# Antibody variants against a bacterial nucleotidyl transferase domain protein

The target is a bacterial protein containing a polymerase nucleotidyl transferase domain, and the sequence here may be just one domain of it. Its site combines a largely hydrophobic helical face, charged at one end, with a neighbouring strand and loops.

Target sequence: MPAINEIMAKRDQILSTAAQYKFFNVRLFGSVLREEEKTESDIDFLVECGEDCSLFDLISLKYDLEEILGRKIDVVTPDSVHWTLKDKILQEARPI

Starting antibody Fv: VH: QVQLQESGPGLVKPSQTLSLTCSFSGFSEIISAYIIGWIRQPSGKGLEWLAYIDYDDRILYNPSLKSRLTISKDTSKNQVSLKITSVTAADTAVYFCARLDIEGRMYWGQGTLVTVSS VL: DIQMTQSTSSLSASVGDRVTITCRASQRINNFLAWYQQKPGKAVKLLIYYASRLQSGVPSRFSGSGSGTDYTLTISSLQQEDFATYFCQQSGSPQLTFGQGTKLEIK

Folding the sequences together gives this model.
Amino acid sequence: MPAINEIMAKRDQILSTAAQYKFFNVRLFGSVLREEEKTESDIDFLVECGEDCSLFDLISLKYDLEEILGRKIDVVTPDSVHWTLKDKILQEARPI
Amino acid sequence: QVQLQESGPGLVKPSQTLSLTCSFSGFSEIISAYIIGWIRQPSGKGLEWLAYIDYDDRILYNPSLKSRLTISKDTSKNQVSLKITSVTAADTAVYFCARLDIEGRMYWGQGTLVTVSS
Amino acid sequence: DIQMTQSTSSLSASVGDRVTITCRASQRINNFLAWYQQKPGKAVKLLIYYASRLQSGVPSRFSGSGSGTDYTLTISSLQQEDFATYFCQQSGSPQLTFGQGTKLEIK
């Protein structure tokens, strides 16, 4: 099963887990979105949070999503990526 | 590879302000999420976190010391600084700079001894 | 604050021994637990993060296990260079706390 199909099958669980840490606007980007992933490719999520968000929350979400999906997860916010990539990621990313 | 280097005064007199600086390098260019902060270890005692500041300038202070602590970050110099006011002998310790990454891994500097003595 | 307790402050062992060091959290920390090695005059070295993940460059004789409130560091075959102090640290809350350490000494 392609990784995008597994992600969408678990969409409600992913969104509720993100909401637990007060993240919203959960989006997918990168090779999984383009269906170009290799077997061990990371799944890349872009999330948003308010002023109360912390790196500890990002780390927690990352590991909780790894438990759900059984694959390595990267979680970023718009402000946690290098400025040269920010616009590209924001344009590419799509809601799950 | 992540590198952290503390710089401090070595000796500080009671009632003065202790100033520490941490220089850091070797972080990923793609992901800039991190927390950098300060942990201390008094001689023969356990480790105690003091303060940290994240990539988006969010700050947390140890509540027991909050009134005496100021942390700041200078991103142009890749430096994080800590000030501790009104020091006493109880502030004598090895002070470590530490950085937490998105994987939950903490990297430590070598530590710098600060002695508070008349 | 989440208190971290290492019940053993000192442990004697011989080269080749299997050694376990235990750390207990005062509440559940969801595997946000790291293990460190500290030697006098040396930088603190990360061994294990997220309860069971081995840090790059750390020998495979080190392993971490546990969940909830109870966590264990294991050294499967002790080497001469492993005599050091070992401590745990939780990051299940932003108020980071540390175990008091277990000194591993040569028997």
């Amino acid at each position: 099963m392609p990784a995008i199909n597994e992600i969408m099958a678990k969409r409600d669980q992913i969104l509720s887990t993100a909401a637990q840490y007060k993240f919203f606007n959960v989006r997918l980007f990168g090779s999984v979105l383009r269906e170009e992933e290799k077997t061990e490719s990371d799944i890349d999520f872009l999330v948003e949070c308010g002023e109360d968000c912390s790196l500890f929350d990002l780390i927690s979400l990352k590991y909780d999503l790894e438990e759900i999906l059984g694959r390595k997860i990267d979680v970023v916010t718009p402000d946690s990526v290098h400025w040269t990539l920010k616009d590209k990621i924001l344009q590419e990313a799509r809601p799950i | 590879q992540v590198q952290l280097q503390e710089s401090g005064p070595g000796l500080v007199k009671p009632s003065q302000t202790l100033s520490l600086t941490c220089s850091f390098s070797g972080f990923s260019e793609i992901i800039s999420a991190y927390i950098i902060g300060w942990i201390r270890q008094p001689s023969g005692k356990g480790l105690e976190w003091l303060a940290y500041i994240d990539y988006d300038d969010r700050i947390l202070y140890n509540p027991s010391l909050k009134s005496r602590l100021t942390i700041s970050k200078d991103t142009s110099k890749n430096q994080v600084s800590l000030k501790i006011t009104s020091v006493t002998a109880a502030d004598t310790a090895v002070y470590f700079c530490a950085r937490l990454d998105i994987e939950g891994r903490m990297y430590w500097g070598q530590g710098t001894l600060v002695t508070v003595s008349s | 604050d989440i208190q971290m307790t290492q019940s053993t402050s000192s442990l004697s062992a011989s080269v080749g021994d299997r050694v376990t060091i235990t750390c207990r959290a005062s509440q559940r920390i969801n595997n946000f637990l790291a293990w460190y090695q500290q030697k006098p005059g040396k930088a603190v070295k990360l061994l294990i993060y997220y309860a069971s993940r081995l840090q790059s460059g750390v020998p495979s004789r080190f392993s971490g296990s546990g969940s909830g409130t109870d966590y264990t560091l294991t050294i499967s075959s002790l080497q001469q260079e492993d005599f050091a102090t070992y401590f745990c640290q939780q990051s299940g809350s932003p108020q980071l706390t540390f175990g008091q350490g277990t000194k591993l000494e040569i028997k």

Numbering is sequential along each chain. At the start, both antibody chains surround target Phe56. The heavy chain also covers target Leu55 and pairs its backbone with target Ser80 and His82, while the light chain follows the helix to target Tyr63 and Glu66. All structures and outcomes here are computed, not measured, with effects judged at the predicted binding interface. Each mutant is made from the running best and compared with it.

## Tyrosine in place of light Arg53

Tyrosine in place of light Arg53, in CDR-L2, is predicted to be very harmful. The arginine lies against target Tyr63 and forms a salt bridge with target Glu66. A neutral ring cannot keep that charge pair, which may explain the result, though the mutant cannot be placed reliably on the target.

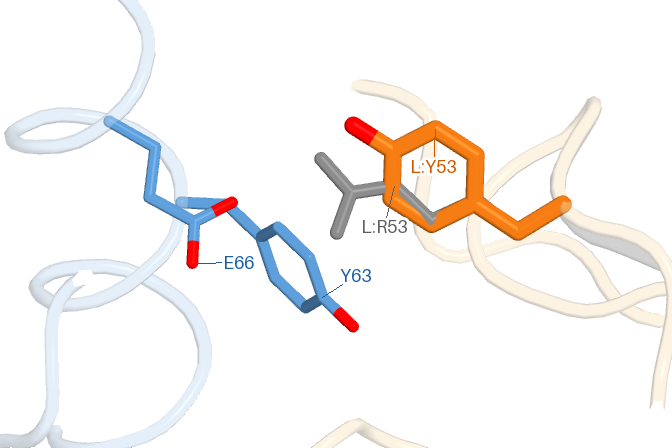
Tyrosine (orange) in place of light Arg53 (gray), overlaid on the earlier pose beside target Tyr63 and Glu66 (blue). These views use one predicted model apiece and draw its polar contacts as dashes; some don't hold up in repeat predictions, and the text doesn't count them.

## Alanine in place of heavy Tyr34

Putting alanine in place of heavy Tyr34, in CDR-H1, is predicted to be harmful. The tyrosine only grazes target Leu55, and the mutant's pose is uncertain, so contacts explain little. The ring may help support its own loop.

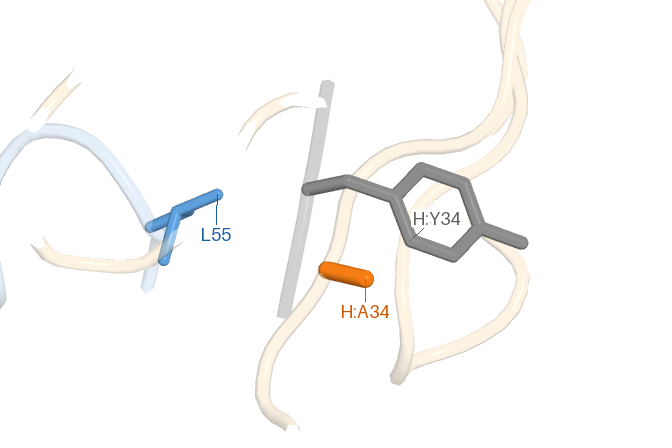
Alanine in place of heavy Tyr34, near target Leu55.

## Aspartate in place of heavy Tyr34, lysine in place of light Arg53

Together, aspartate in place of heavy Tyr34 and lysine in place of light Arg53 are predicted to be very harmful. No dependable pose emerges. Aspartate may bring an unwelcome charge near target Leu55, and lysine, though still positive, lacks arginine's flat end to lay against target Tyr63. Neither swap can be blamed alone.

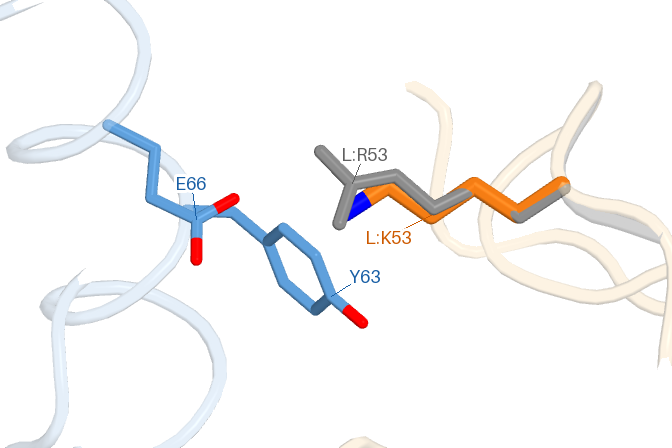
Lysine in place of light Arg53, overlaid on the earlier pose beside target Tyr63 and Glu66.

## Isoleucine in place of heavy Ser32

Isoleucine in place of heavy Ser32, in CDR-H1, is predicted to be helpful. The backbone hydrogen bond to target Ser80 remains, and the larger side chain now rests against target Ser80 and Val81. Adding nonpolar contact beside an existing hydrogen bond is the likely benefit. Elsewhere, heavy Ile102 shifts from target Leu58 to Leu55. This mutant becomes the running best.

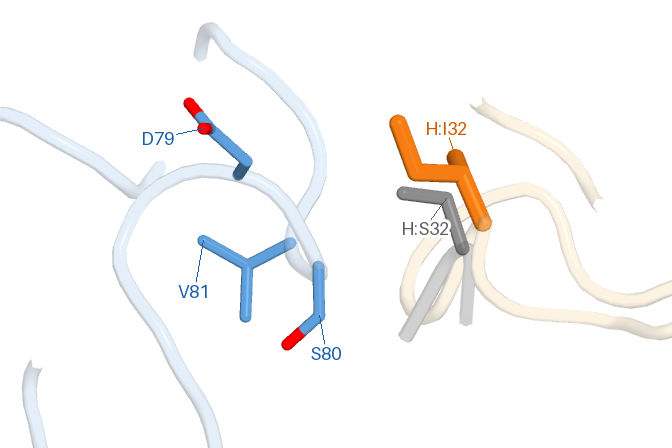
Isoleucine in place of heavy Ser32, with target Asp79, Ser80 and Val81.

## Arginine in place of heavy Tyr55

In CDR-H2, arginine in place of heavy Tyr55 is predicted to be very harmful. The tyrosine only brushes target Asp79 and Ser80 in the running best, and the mutant has no trustworthy pose. Despite the nearby acid, this position seems to suit a ring better than a flexible, positive side chain.

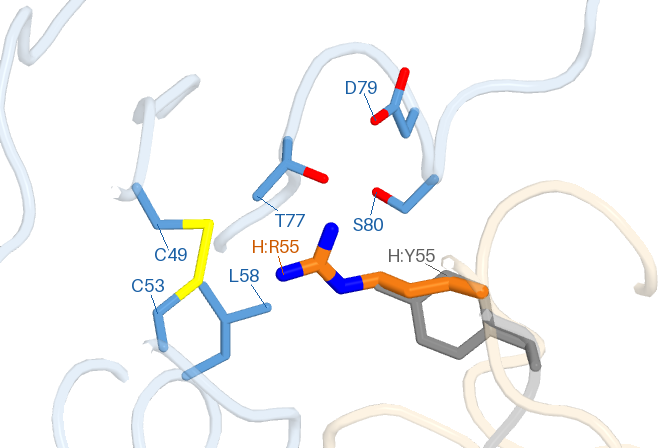
Arginine in place of heavy Tyr55, with target Leu58, Asp79 and Ser80 among its neighbours.

## Isoleucine in place of heavy Leu100, tyrosine in place of light Phe32

The mutant with isoleucine in place of heavy Leu100 (CDR-H3) and tyrosine in place of light Phe32 (CDR-L1) is predicted to be harmless, with no real gain. Both positions lose target Ile59. The isoleucine keeps target Phe56, while the tyrosine keeps target Ser60 and Tyr63 and adds a hydrogen bond to that serine's backbone. Heavy Arg58 also gains contact with target Cys53. Gains and losses may cancel, and neither swap is kept.

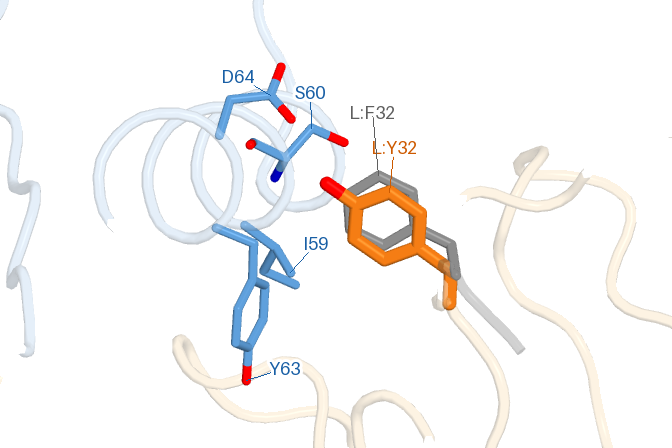
Tyrosine in place of light Phe32, with target Ile59, Ser60, Tyr63 and Asp64.

## Asparagine in place of light Tyr50

Asparagine in place of light Tyr50, in CDR-L2, is predicted to be harmful. Both residues meet target Tyr63, but a small polar amide probably covers its ring less well. Light Pro94 also loses contact with target Phe56.

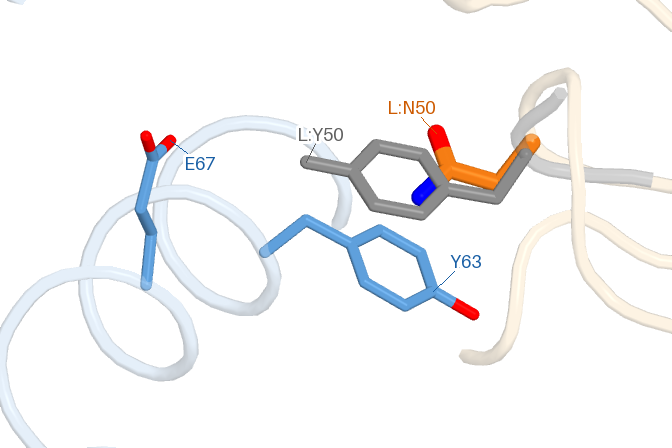
Asparagine in place of light Tyr50, with target Tyr63 and Glu67.

## Leucine in place of heavy Ile102

Within CDR-H3, leucine in place of heavy Ile102 is predicted to be harmful. It keeps target Leu55 and additionally reaches target Leu58, so the contacts do not explain the result. Isoleucine's branching close to the backbone may suit the loop better.

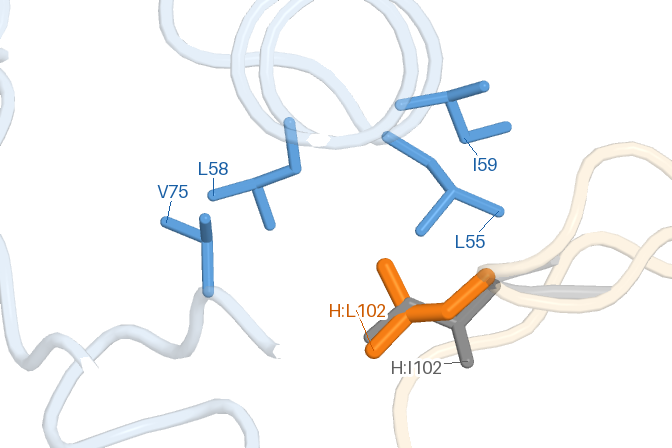
Leucine in place of heavy Ile102, with target Leu55, Leu58, Ile59 and Val75.

## Tryptophan in place of heavy Tyr55

Tryptophan in place of heavy Tyr55 is predicted to be very helpful. Where tyrosine skimmed target Asp79 and Ser80, tryptophan settles against target Leu55, Leu58 and Ser80 and hydrogen-bonds to the backbone of target Asp79. Its broad indole ring appears to bridge the hydrophobic helix and the loop, offering nonpolar surface to one and a donor to the other.

Heavy Ile102 regains target Leu58, while heavy Leu100 loses target Ile59 and heavy Arg58 loses a hydrogen bond to the backbone of target Glu51. The swap joins heavy Ile32 in the running best.

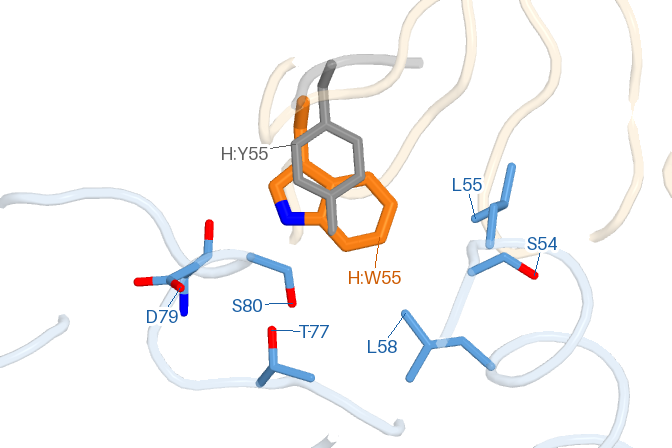
Tryptophan in place of heavy Tyr55, with target Leu55, Leu58, Asp79 and Ser80 among its neighbours.

## Isoleucine in place of heavy Asp101

Isoleucine in place of heavy Asp101, in CDR-H3, is predicted to be very harmful. Either residue makes only marginal contact with target Leu55 and Ile59. However, heavy Glu103 loses its salt bridge to target Lys62, along with an unfavourable approach to target Asp74. The aspartate may therefore act indirectly, by holding the loop in shape.

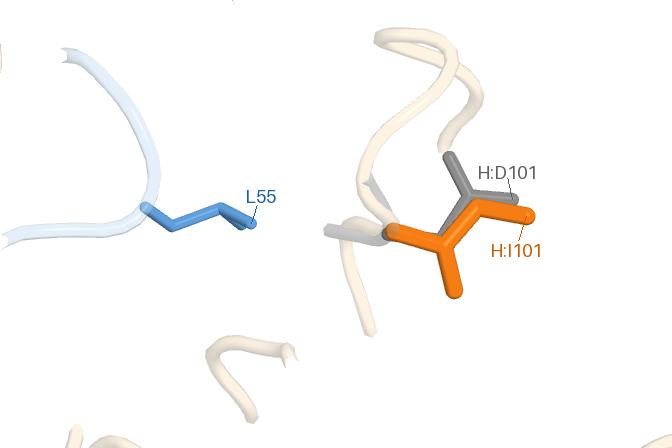
Isoleucine in place of heavy Asp101, near target Leu55.

## Serine in place of heavy Ile35

A harmful effect is predicted for serine in place of heavy Ile35, in CDR-H1. Isoleucine covers target Leu55 and Phe56, whereas the small polar serine scarcely reaches the leucine. That lost hydrophobic cover seems to outweigh new contacts from heavy Leu100 to target Ile59 and from heavy Arg58 to the backbone of target Gly50.

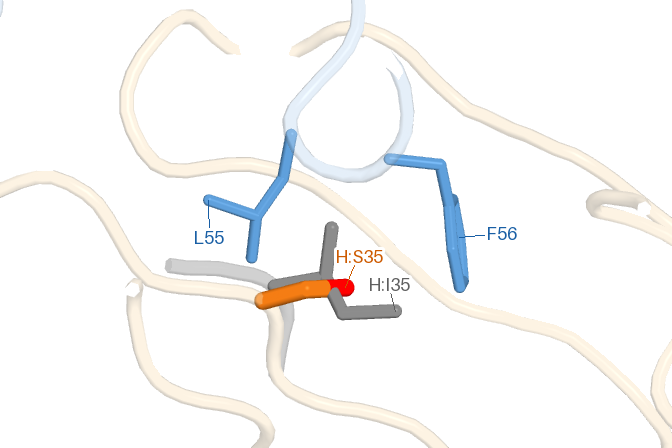
Serine in place of heavy Ile35, with target Leu55 and Phe56.

## Valine in place of heavy Ile31 and heavy Leu100

Valine in place of both heavy Ile31 (CDR-H1) and heavy Leu100 is predicted to be harmful. Heavy Val31 still meets target Val76 and heavy Val100 keeps target Leu55, but both heavy Val100 and light Pro94 lose target Phe56. Heavy Glu103 gains a hydrogen bond to target Tyr63 and a salt bridge to target Lys72. Thinner cover of the phenylalanine is a plausible cause, though the swaps are not tested separately.

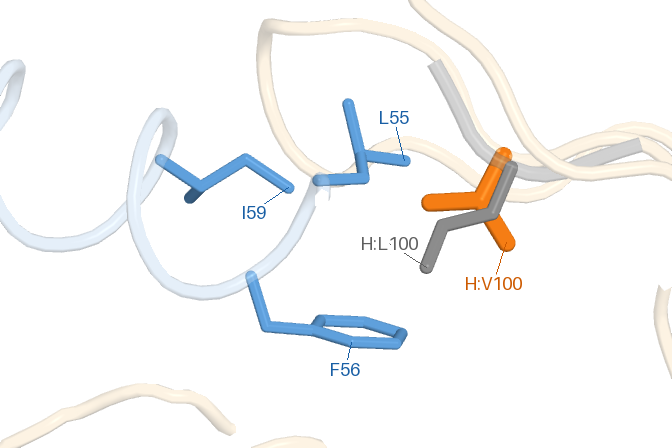
Valine in place of heavy Leu100, with target Leu55, Phe56 and Ile59.

## Threonine in place of heavy Ile31

Threonine in place of heavy Ile31 is predicted to be harmful. It trades contact with target Val76 for a hydrogen bond to the backbone of target Ser80, and heavy Ile32 loses target Val81. The polar bond apparently does not repay the lost nonpolar contact.

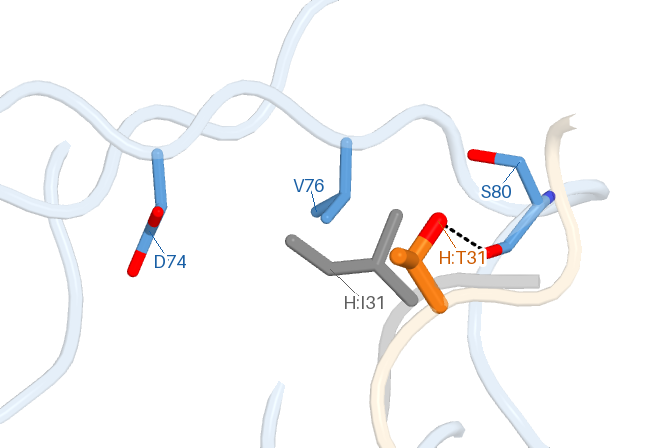
Threonine in place of heavy Ile31, with target Asp74, Val76 and Ser80.

## Leucine in place of light Phe32 and light Gly92

Leucine in place of both light Phe32 and light Gly92 (CDR-L3) is predicted to be helpful. Light residue 32 moves from target Ile59 and Ser60 to Tyr63, and light Leu92 just reaches target Phe56 and Ser60, where glycine had no consistent contact. Light Ser91 loses target Phe56.

Meanwhile, heavy Glu103 comes to lie against target Lys62, hydrogen-bonds to target Tyr63 and pairs with target Lys72. The benefit may come from this wider adjustment and cannot be assigned to either leucine. Both enter the running best.

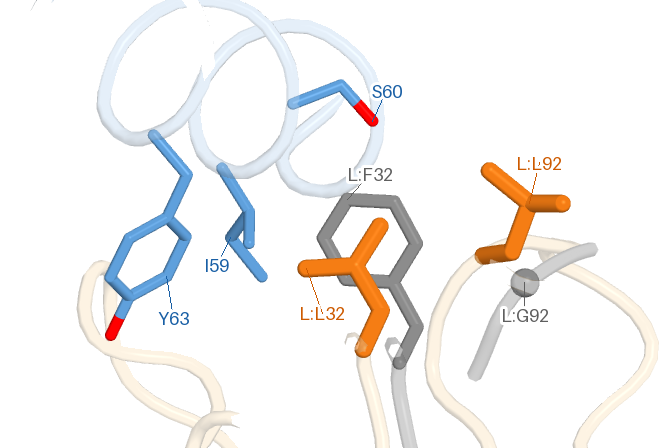
Leucine in place of light Phe32 and light Gly92, with target Ile59, Ser60 and Tyr63.

## Proline in place of heavy Glu29, alanine in place of heavy Gly104

Combining proline in place of heavy Glu29 (CDR-H1) with alanine in place of heavy Gly104 (CDR-H3) is predicted to be harmless, leaving the design about level. Proline, like glutamate, only skims target His82. Alanine's methyl group firms up contact with target Ile59, perhaps offset by heavy Glu103 losing a hydrogen bond to target Tyr63. The pair is not carried forward.

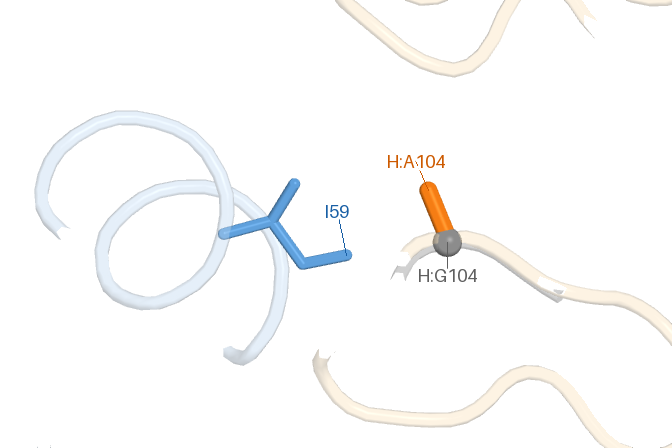
Alanine in place of heavy Gly104, beside target Ile59.

## Valine in place of heavy Ile32

Valine in place of heavy Ile32 is predicted to be neutral. It preserves the backbone hydrogen bond to target Ser80 and the contacts with target Ser80 and Val81, suggesting that a smaller branched hydrophobe suffices. The running best retains isoleucine.

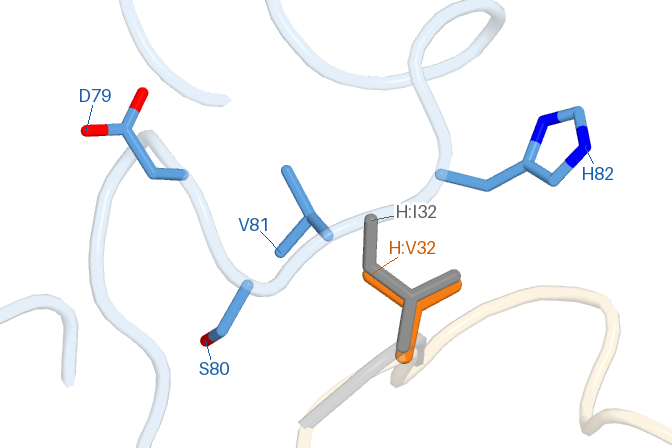
Valine in place of heavy Ile32, with target Asp79, Ser80, Val81 and His82.

## Phenylalanine in place of light Tyr50

Phenylalanine in place of light Tyr50 is predicted to be harmless, though no improvement. The ring stays against target Tyr63, while the tyrosine's hydrogen bond to target Glu67 disappears. Read alongside the asparagine mutant, this suggests that the ring matters more than the hydroxyl. Tyrosine stays.

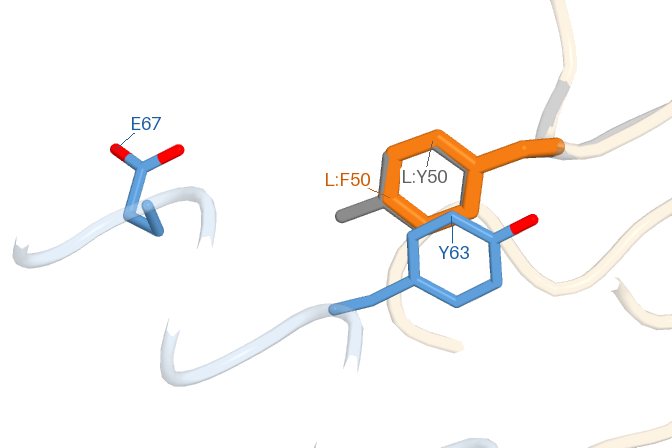
Phenylalanine in place of light Tyr50, with target Tyr63 and Glu67.

## Isoleucine in place of heavy Ala33

In CDR-H1, isoleucine in place of heavy Ala33 is predicted to be neutral. Alanine hardly reaches target Leu55, Leu58 and Ser80, whereas isoleucine sits against target Leu58, Val76 and Ser80. However, heavy Ile32 loses target Val81 and heavy Trp55 loses its hydrogen bond to target Asp79. The added bulk may displace its neighbours, and the swap is not kept.

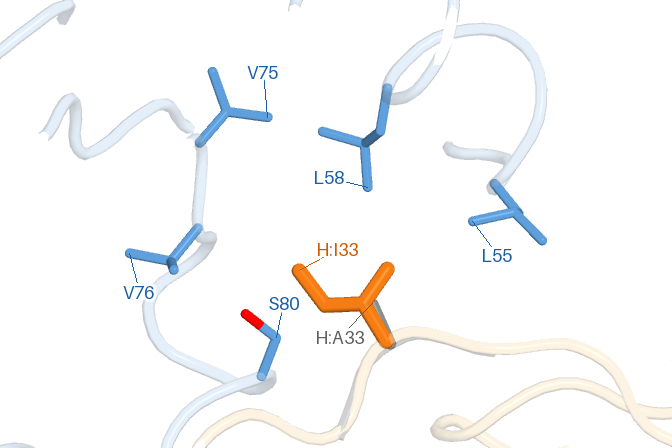
Isoleucine in place of heavy Ala33, with target Leu55, Leu58, Val75, Val76 and Ser80.

## The overall best design

The best design carries isoleucine in place of heavy Ser32, tryptophan in place of heavy Tyr55, and leucine in place of both light Phe32 and light Gly92. It is predicted to be far better than the start, and its interface is modelled with confidence.

Final sequence: VH: QVQLQESGPGLVKPSQTLSLTCSFSGFSEIIIAYIIGWIRQPSGKGLEWLAYIDWDDRILYNPSLKSRLTISKDTSKNQVSLKITSVTAADTAVYFCARLDIEGRMYWGQGTLVTVSS VL: DIQMTQSTSSLSASVGDRVTITCRASQRINNLLAWYQQKPGKAVKLLIYYASRLQSGVPSRFSGSGSGTDYTLTISSLQQEDFATYFCQQSLSPQLTFGQGTKLEIK

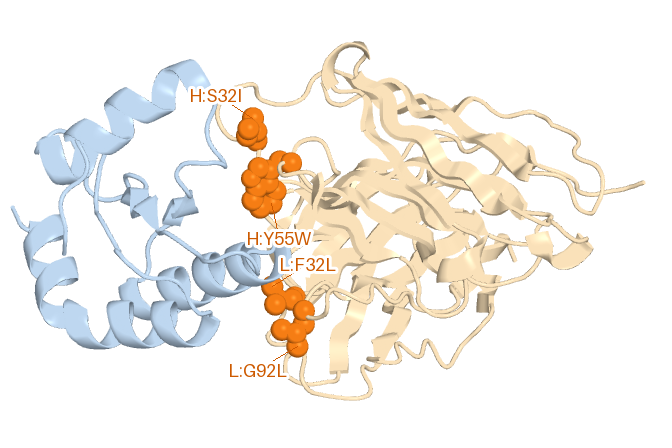
The final complex, with the target pale blue, the binder pale orange and side chains that differ from the start as orange spheres.

## What this target wants from a binder

The predictions favour hydrophobic cover over target Leu55, Phe56 and Leu58, supplied by heavy Ile35, Tyr52, Leu100 and Ile102 with light Pro94 and Leu96. Tryptophan is strongly favoured at heavy position 55, where it links this patch to the backbone of target Asp79.

Along the target's strand and loop, they favour isoleucine at heavy position 31 against target Val76, and isoleucine or valine at heavy position 32. The backbones of heavy Ile30 and Ile32 pair with target His82 and Ser80.

Around target Tyr63, they favour an aromatic ring at light position 50, along with light Leu32, tested only together with light Leu92. Complementary charges line this edge: light Arg53 meets target Glu66, and heavy Glu103 meets target Lys62 and Lys72.

The predictions argue against small polar residues at heavy positions 31 and 35 or light position 50, arginine at heavy position 55, tyrosine at light position 53, and leucine at heavy position 102. They also favour keeping heavy Tyr34 and Asp101 despite their slight contact with the target. Extra contacts alone do not ensure a better predicted design, so a swap should also be judged by what its neighbours lose.